Scientist: What surface does this nanobody cover on its target, a LuxR C-terminal-related transcriptional regulator from Serratia?

The target sequence is: MDRDHIKITERERDVLICLSFGMDLSNVASFLDIHRKTASYYKNSIMKRLGFRKTALLLEWLRTESARELIYYN

The starting binder is: QVQLVETGGGLVQTGGSLRLSCKASGRTSSLNSMGWFRQAPGKERDFVAKIVLEIGLTTYADSVKGRFTISRDNASNMVYLLMNNLKPEDTAVYYCAASRRVSLLNTALSRFDYWGQGTQVTVSS

Backbone model:
Amino acid sequence: MDRDHIKITERERDVLICLSFGMDLSNVASFLDIHRKTASYYKNSIMKRLGFRKTALLLEWLRTESARELIYYN
Amino acid sequence: QVQLVETGGGLVQTGGSLRLSCKASGRTSSLNSMGWFRQAPGKERDFVAKIVLEIGLTTYADSVKGRFTISRDNASNMVYLLMNNLKPEDTAVYYCAASRRVSLLNTALSRFDYWGQGTQVTVSS
Repeated sequence: MDRDHIKITERERDVLICLSFGMDLSNVASFLDIHRKTASYYKNSIMKRLGFRKTALLLEWLRTESARELIYYN
Repeated sequence: QVQLVETGGGLVQTGGSLRLSCKASGRTSSLNSMGWFRQAPGKERDFVAKIVLEIGLTTYADSVKGRFTISRDNASNMVYLLMNNLKPEDTAVYYCAASRRVSLLNTALSRFDYWGQGTQVTVSS
């Protein structure tokens, strides 16, 4: 999956940031003041577009410079 | 419900430094982020810097990146703006702002719910 060309929305970016700080979905939902279902929807949508089949793979990728560039410089 | 008071403004020479402070009081537990805006004479109020209080995530306007540093002390409900290598173009009234809304990277003026009275920073040649 060519992640350098994927565009993400503001809400998706916020979810990725929270996950990169080690939050679980309940904490993400509380922190962003959204329903847990909404947080789950954004996480699953991002994973599908980035090509991750498991949350653990997404979380590992979030530690990379590529993820930082997508989140902060896209 | 929340009051913001800025201190630390003043007159400084080009190339100099100043540190602005903002004290938040009242219902501060509702705040998600704090930041700084500035307004030069005849211009609109522009974003300078923002910090998300709980996690420390910072955002800067391009014009100040590398020269200004925003920081917080959550125990004292203080936010600071350290301004280095000041230029005449930095001359403005600086406003502390705070937001209850969670918008981690958005810096739009409309996202901020509370405002201080402003403090003047003047950078002379």

Colleague: A mostly helical patch, with charged Glu10, Arg11, Arg13 and Asp14 beside hydrophobic Ile17, Phe21, Phe31, Leu32 and Tyr72. The binder's CDR2 loop lies on the hydrophobic part, while CDR3 spans both. Numbering is sequential along each chain, not by an antibody scheme. All structures and binding outcomes here are computed predictions, with no assay behind them.

Scientist: One variant changes binder Ile55 to Leu and Leu104 to Ile. Ile55 touches target Phe21 and Phe31, and Leu104 touches target Asp14, Ile17, Phe31 and Leu32. True or false: it is predicted to bind less tightly than the start.

Colleague: False; predicted binding is tighter, making it the incumbent, the best design so far and the base for further edits. Leu55 keeps the same partners. Ile104 leaves target Leu32 but adds a backbone hydrogen bond to Asp14, which may help, though neither edit is isolated.

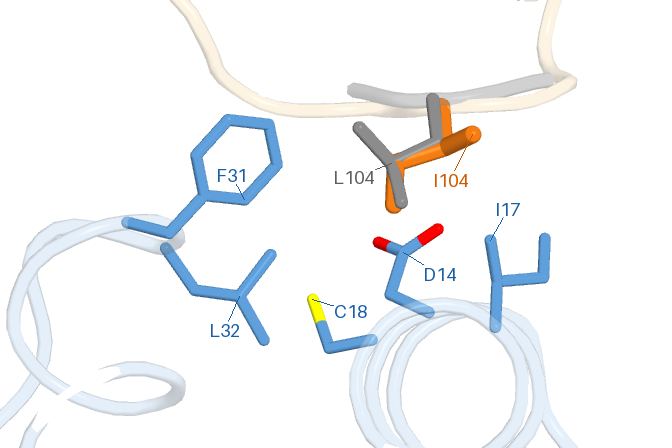
Leu104 to Ile near target Asp14, Ile17 and Phe31, with the old side chain gray, the new one orange and target residues blue. Here and below, any dashes link polar atoms that lie close in one sampled model; the text goes by what most predictions agree on, which may be fewer bonds.

Scientist: Binder Asn106 hydrogen-bonds to target Glu10 and rests against it. What does Asn106 to Leu do to the interaction?

Colleague: It loosens the modelled interaction, so the incumbent stays. Leucine still touches Glu10, but its side chain cannot hydrogen-bond, which probably explains the loss.

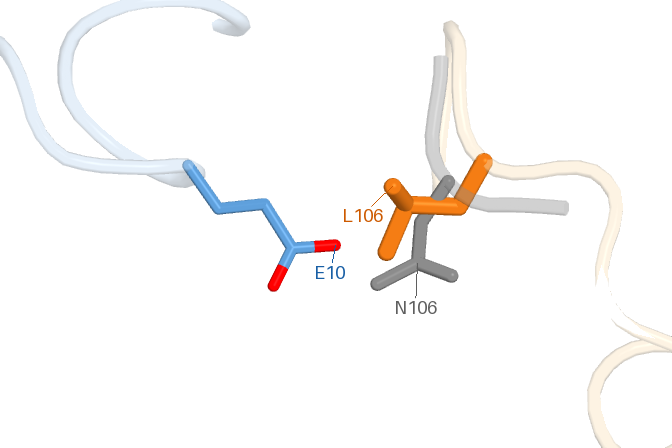
Asn106 to Leu beside target Glu10.

Scientist: Binder Leu105 sits against target Arg13, Ile17 and Tyr72. How do you rate Leu105 to Phe?

Colleague: Very harmful to predicted binding. No reliable bound arrangement emerges, so new contacts are unknown. The rigid ring may not fit where leucine does.

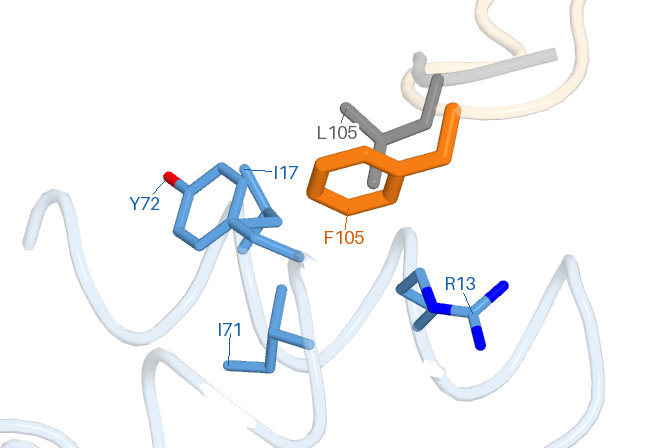
Leu105 to Phe among target Arg13, Ile17, Ile71 and Tyr72.

Scientist: Take Leu105 to Tyr at that same spot, plus Arg111 to Ala, replacing the binder's salt-bridge partner for target Glu10. Which way does binding move?

Colleague: Sharply downward in the prediction, with no dependable placement. Another ring at 105 is suspect, but removing the arginine could also contribute.

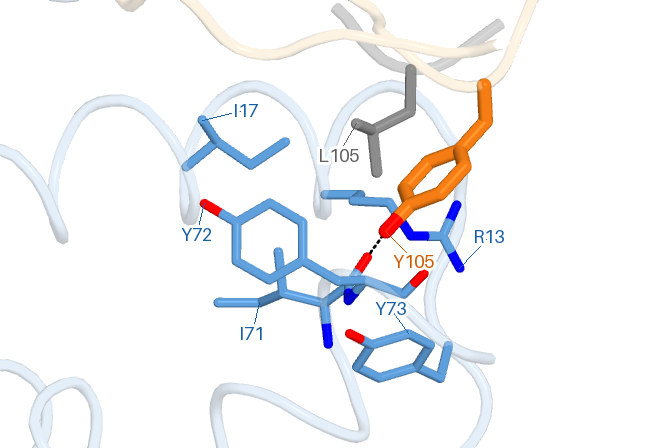
Leu105 to Tyr among target Arg13, Ile17 and Tyr72.

Scientist: Binder Leu55 lies against target Phe21 and Phe31. True or false: Leu55 to Phe weakens predicted binding.

Colleague: True, and leucine stays. The ring keeps both partners and also reaches target Cys18 and Met23, so the contacts alone don't explain the decline. Touching more need not mean fitting better.

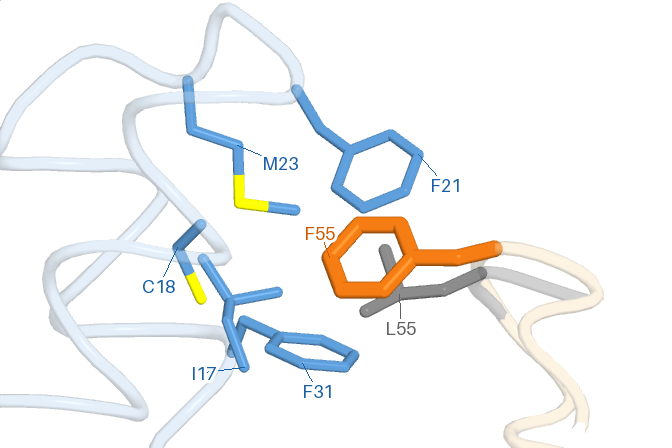
Leu55 to Phe near target Cys18, Phe21, Met23 and Phe31.

Scientist: Binder Val102 touches target Phe31 and Leu32, with a backbone hydrogen bond to Arg11. Say what Val102 to Thr does.

Colleague: It tightens the predicted interaction and joins the incumbent. Threonine still touches target Leu32 and hydrogen-bonds to its backbone and to Arg11. It is shaped like valine, so its hydroxyl probably satisfies polar neighbours without adding bulk.

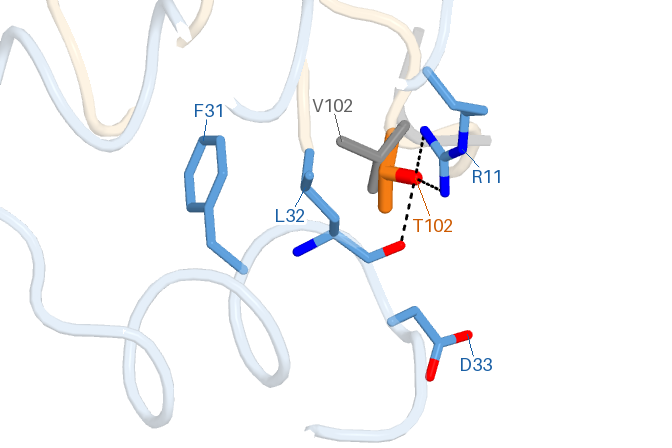
Val102 to Thr beside target Arg11, Phe31 and Leu32.

Scientist: Rate this combination: Leu57 to Arg, Ser103 to Tyr, Leu105 to Asp and Asn106 to Arg. On the target, Leu57 touches Tyr72; Ser103 grazes Glu10, Arg11 and Asp14; Leu105 meets Arg13, Ile17 and Tyr72; and Asn106 bonds to Glu10.

Colleague: Most likely very harmful, by the prediction, which finds no convincing pose. Putting charges against hydrophobic surface is a plausible cause, but no single edit can be blamed.

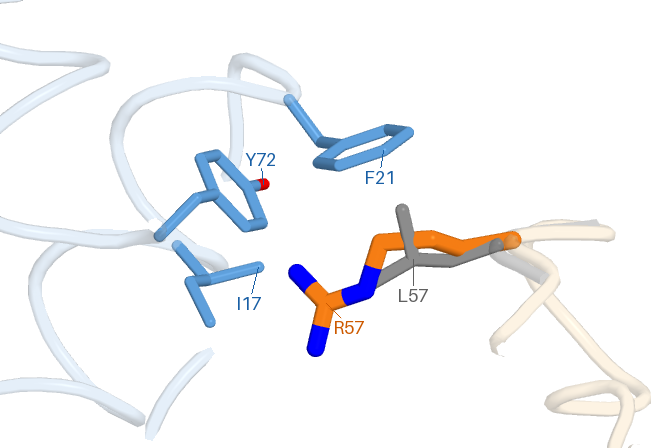
Leu57 to Arg, laid onto the earlier design's pose, near target Ile17, Phe21 and Tyr72.

Scientist: Binder Leu57 touches target Tyr72, and Ile104 now contacts target Asp14, Ile17, Phe31 and Leu32. Where do Leu57 to Phe and Ile104 to Leu send binding?

Colleague: Predicted binding drops steeply, and the binder's position becomes uncertain. The starting design docks with Leu104, so the ring at 57, or the pairing, may be responsible.

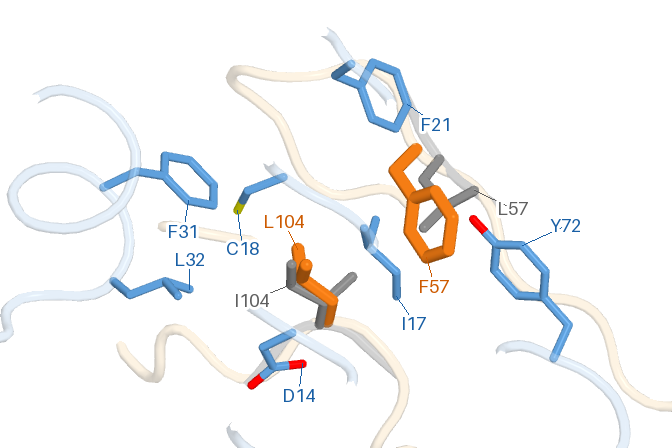
Ile104 to Leu and Leu57 to Phe near target Asp14, Ile17, Phe21 and Tyr72.

Scientist: In CDR1, binder Asn32 only brushes target Phe31. True or false: Asn32 to Phe is expected to bind less tightly.

Colleague: False; it is expected to bind more tightly and becomes the incumbent. The new ring settles against target Phe31, which binder Ile104 no longer touches, and binder Thr102 gains a backbone hydrogen bond to target Arg11. Aromatic packing plausibly makes a marginal contact useful.

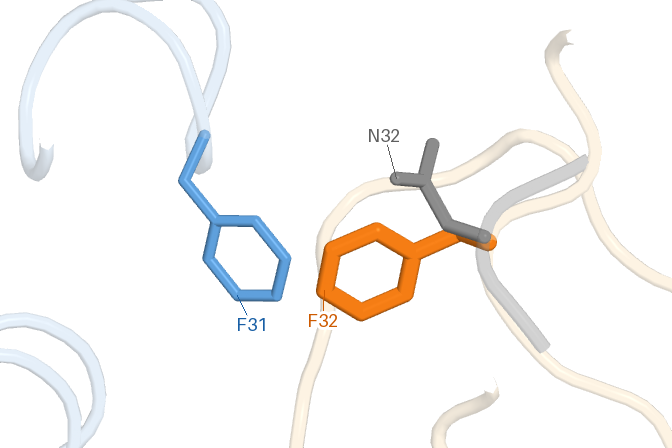
Asn32 to Phe beside target Phe31.

Scientist: Binder Leu55 still touches target Phe21 and Phe31. What does Leu55 to Tyr do?

Colleague: It greatly loosens the computed interaction. Tyrosine meets target Met23 and Phe31 but loses Phe21. Together with the phenylalanine result, this suggests that the site prefers a smaller, aliphatic side chain.

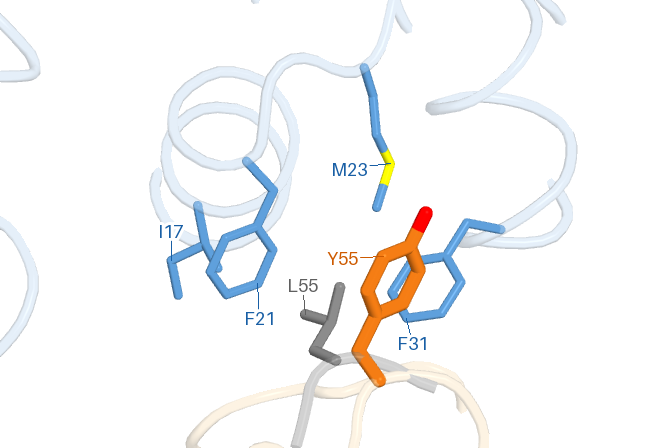
Leu55 to Tyr near target Phe21, Met23 and Phe31.

Scientist: Binder Ile104 nestles against target Asp14, Ile17 and Leu32, with its backbone bonded to Asp14. Rate Ile104 to Arg.

Colleague: Severely harmful to expected binding, with no trustworthy pose. Although Asp14 offers an opposite charge, a long charged side chain probably suits this largely hydrophobic spot poorly.

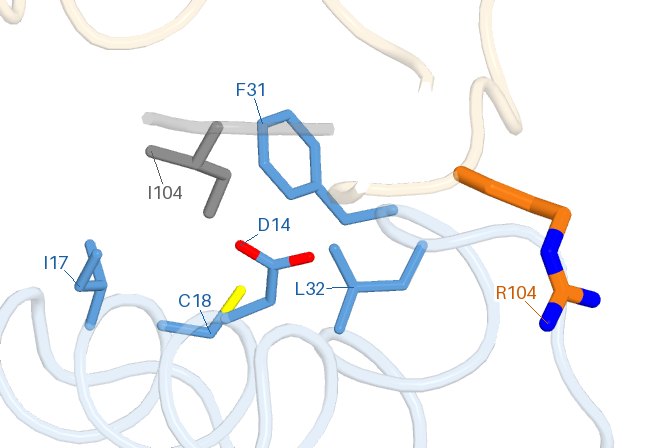
Ile104 to Arg, laid onto the earlier design's pose, near target Asp14, Ile17 and Leu32.

Scientist: Binder Arg101 has no lasting target contact, while Ser103 hydrogen-bonds to target Glu10. Which direction does binding take with Arg101 to Lys and Ser103 to Lys?

Colleague: Far downward, as modelled. Losing serine's bond might matter, but without a settled pose there are no contacts to explain it.

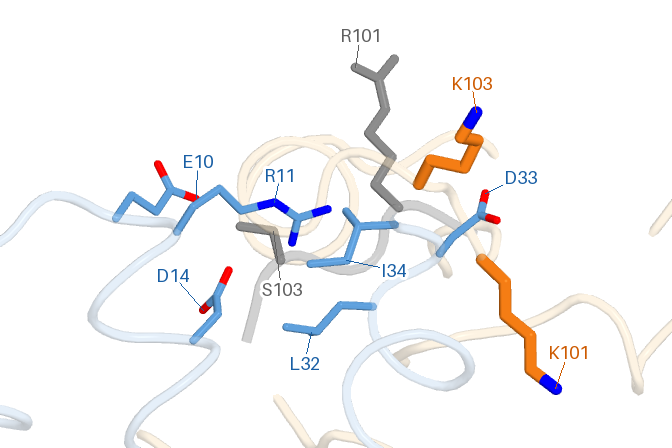
Ser103 to Lys and Arg101 to Lys, laid onto the earlier design's pose, near target Glu10, Arg11 and Asp33.

Scientist: Consider Glu54 to Arg, Leu55 to Ile, Thr102 to Val and Ile104 to Leu. On the target, Glu54 touches Phe31, Leu55 touches Phe21 and Phe31, Thr102 bonds to Arg11 and Leu32, and Ile104 bonds to Asp14. True or false: predicted binding weakens.

Colleague: True, and by a lot. Arg54 and Ile55 keep their predecessors' partners, but the hydrogen bonds from binder positions 102, 104 and 106 disappear. That loss is a likely cause.

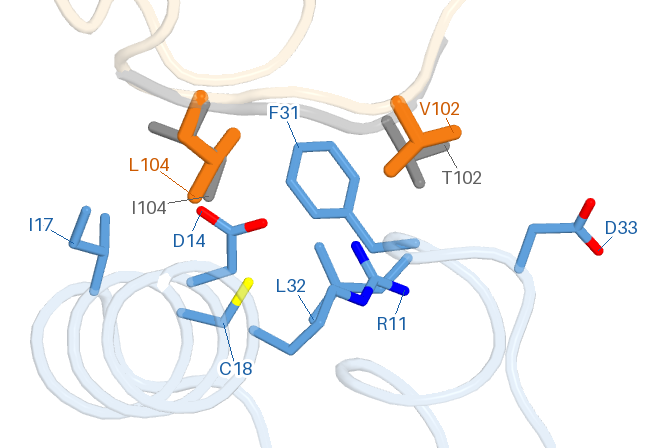
Ile104 to Leu and Thr102 to Val near target Arg11, Asp14 and Leu32.

Scientist: Starting from those same incumbent contacts, what do just Thr102 to Val and Ile104 to Leu do?

Colleague: They greatly loosen the predicted interaction. Both residues still touch the target, but the same hydrogen bonds vanish, including binder Asn106's to target Glu10. This pair suffices for a large loss, perhaps because Thr102 and Ile104 position the loop together.

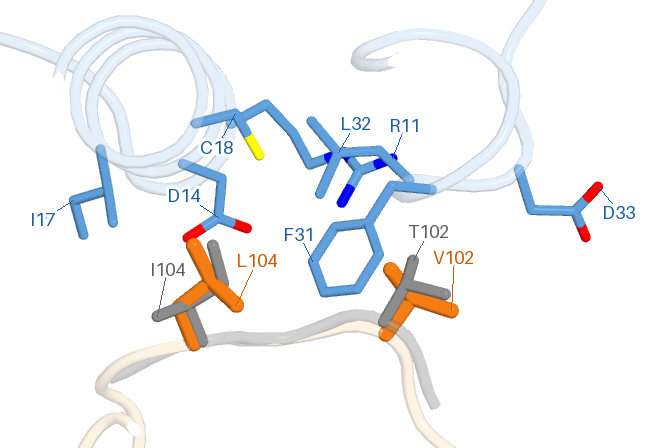
Ile104 to Leu and Thr102 to Val near target Arg11, Asp14, Ile17 and Phe31.

Scientist: Binder Phe32 leans on target Phe31. How does Phe32 to Tyr rate?

Colleague: Very harmful, the prediction says. Tyrosine still touches Phe31, so the contacts leave this unexplained. Its hydroxyl may be costly to accommodate.

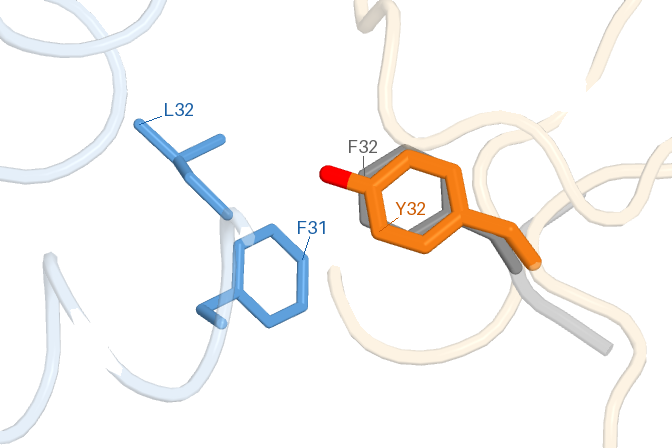
Phe32 to Tyr beside target Phe31 and Leu32.

Scientist: Binder Leu105 still contacts target Arg13, Ile17 and Tyr72. Which way does Leu105 to Ser move binding?

Colleague: Downward; computed binding deteriorates. Serine keeps target Arg13 and hydrogen-bonds to Asp14, but gives up Ile17 and Tyr72. The new bonds apparently cannot repay the lost hydrophobic packing.

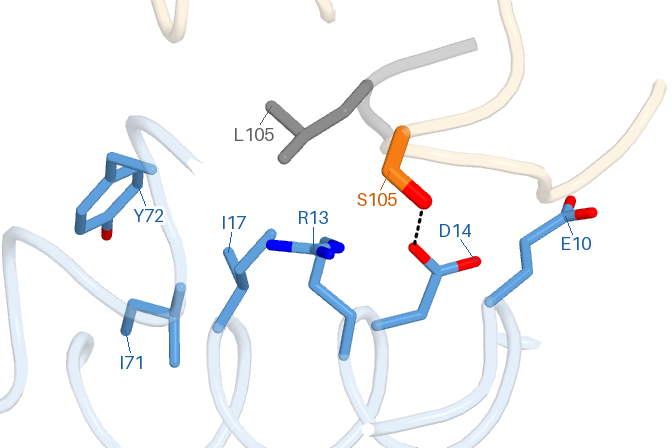
Leu105 to Ser among target Arg13, Asp14, Ile17 and Tyr72.

Scientist: Binder Leu55 meets target Phe21 and Phe31, and Ser103 bonds to target Glu10. True or false: Leu55 to Phe with Ser103 to Leu lowers predicted affinity.

Colleague: True, drastically, and no clear docking emerges. Phe55 is already unfavorable alone in an earlier design, and removing serine's hydroxyl may compound that.

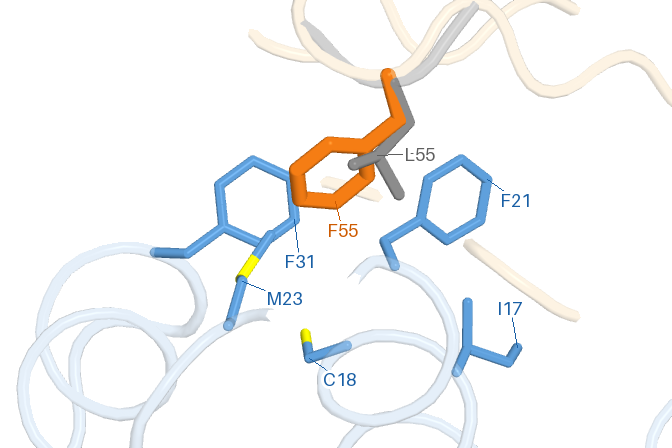
Leu55 to Phe, laid onto the earlier design's pose, near target Phe21, Met23 and Phe31.

Scientist: Binder Phe32 touches target Phe31, and Leu57 now spans target Phe21 and Tyr72. Say what Phe32 to Ile with Leu57 to Val does.

Colleague: It loosens the modelled interaction severely. Ile32 hardly reaches target Phe31, Val57 loses target Tyr72, and binder Ser103 loses its bond to target Glu10. Both replacements may be too short, though their effects aren't separated.

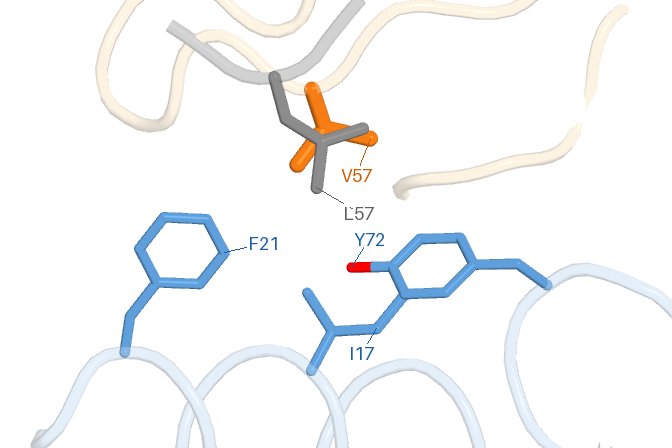
Leu57 to Val near target Ile17, Phe21 and Tyr72.

Scientist: Take Glu54 to Gly, Arg101 to Lys, Ser103 to Lys and Arg111 to Leu. Glu54 touches target Phe31, Arg101 has no stable partner, Ser103 bonds to target Glu10, and Arg111 now only skims it. Which direction does binding go?

Colleague: Upward; predicted binding improves, and this becomes the incumbent. Lys103 forms a salt bridge with target Glu10 and lies against Arg11 despite their like charges. Gly54 scarcely meets target Phe31, while Lys101 and Leu111 make no steady contact. The bridge may help, but the same lysines fare badly on their own, so Gly54, Leu111 or both seem to make the difference.

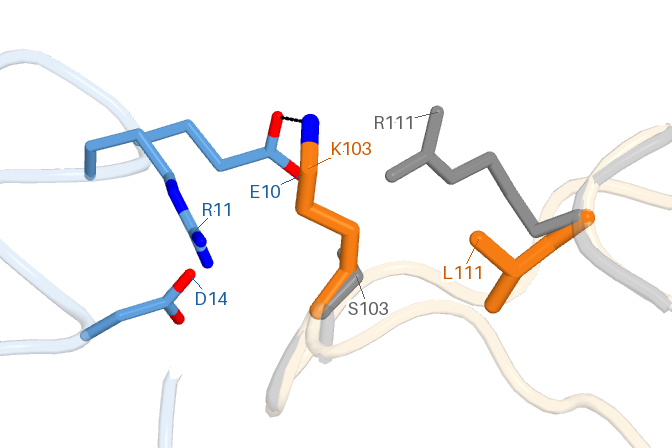
Ser103 to Lys and Arg111 to Leu near target Glu10, Arg11 and Asp14.

Scientist: Which design is best overall?

Colleague: That incumbent, with a confidently modelled interface and far better predicted binding than the start. It carries Asn32 to Phe, Glu54 to Gly, Ile55 to Leu, Arg101 to Lys, Val102 to Thr, Ser103 to Lys, Leu104 to Ile and Arg111 to Leu.

Its sequence is: QVQLVETGGGLVQTGGSLRLSCKASGRTSSLFSMGWFRQAPGKERDFVAKIVLGLGLTTYADSVKGRFTISRDNASNMVYLLMNNLKPEDTAVYYCAASRKTKILNTALSLFDYWGQGTQVTVSS

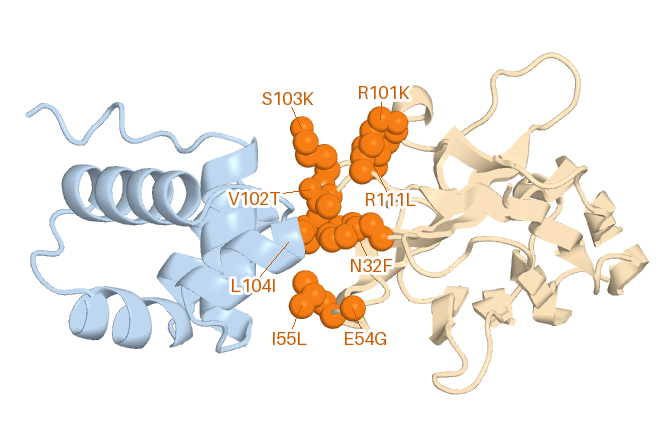
The whole final complex, with the target pale blue, the binder pale orange and side chains that differ from the start as orange spheres.

Scientist: What does this target want from a binder?

Colleague: The predictions favor closely sized hydrophobic side chains: Phe32 against target Phe31, Leu55 against target Phe21 and Phe31, Leu57 across target Phe21 and Tyr72, Ile104 against target Ile17 and Leu32, and Leu105 against target Arg13, Ile17 and Tyr72.

Alongside that packing, they favor polar anchors in CDR3. Thr102 bonds to target Arg11 and the Leu32 backbone, the Ile104 backbone to target Asp14, and Asn106 to target Glu10. Lys103 also pairs with Glu10, but is favored only with its accompanying edits.

They argue against aromatic rings at binder positions 55 and 105, serine at 105, arginine at 104, tyrosine at 32 and leucine at 106. Even conservative swaps at 102 and 104, made together, are predicted to cost the loop its hydrogen bonds.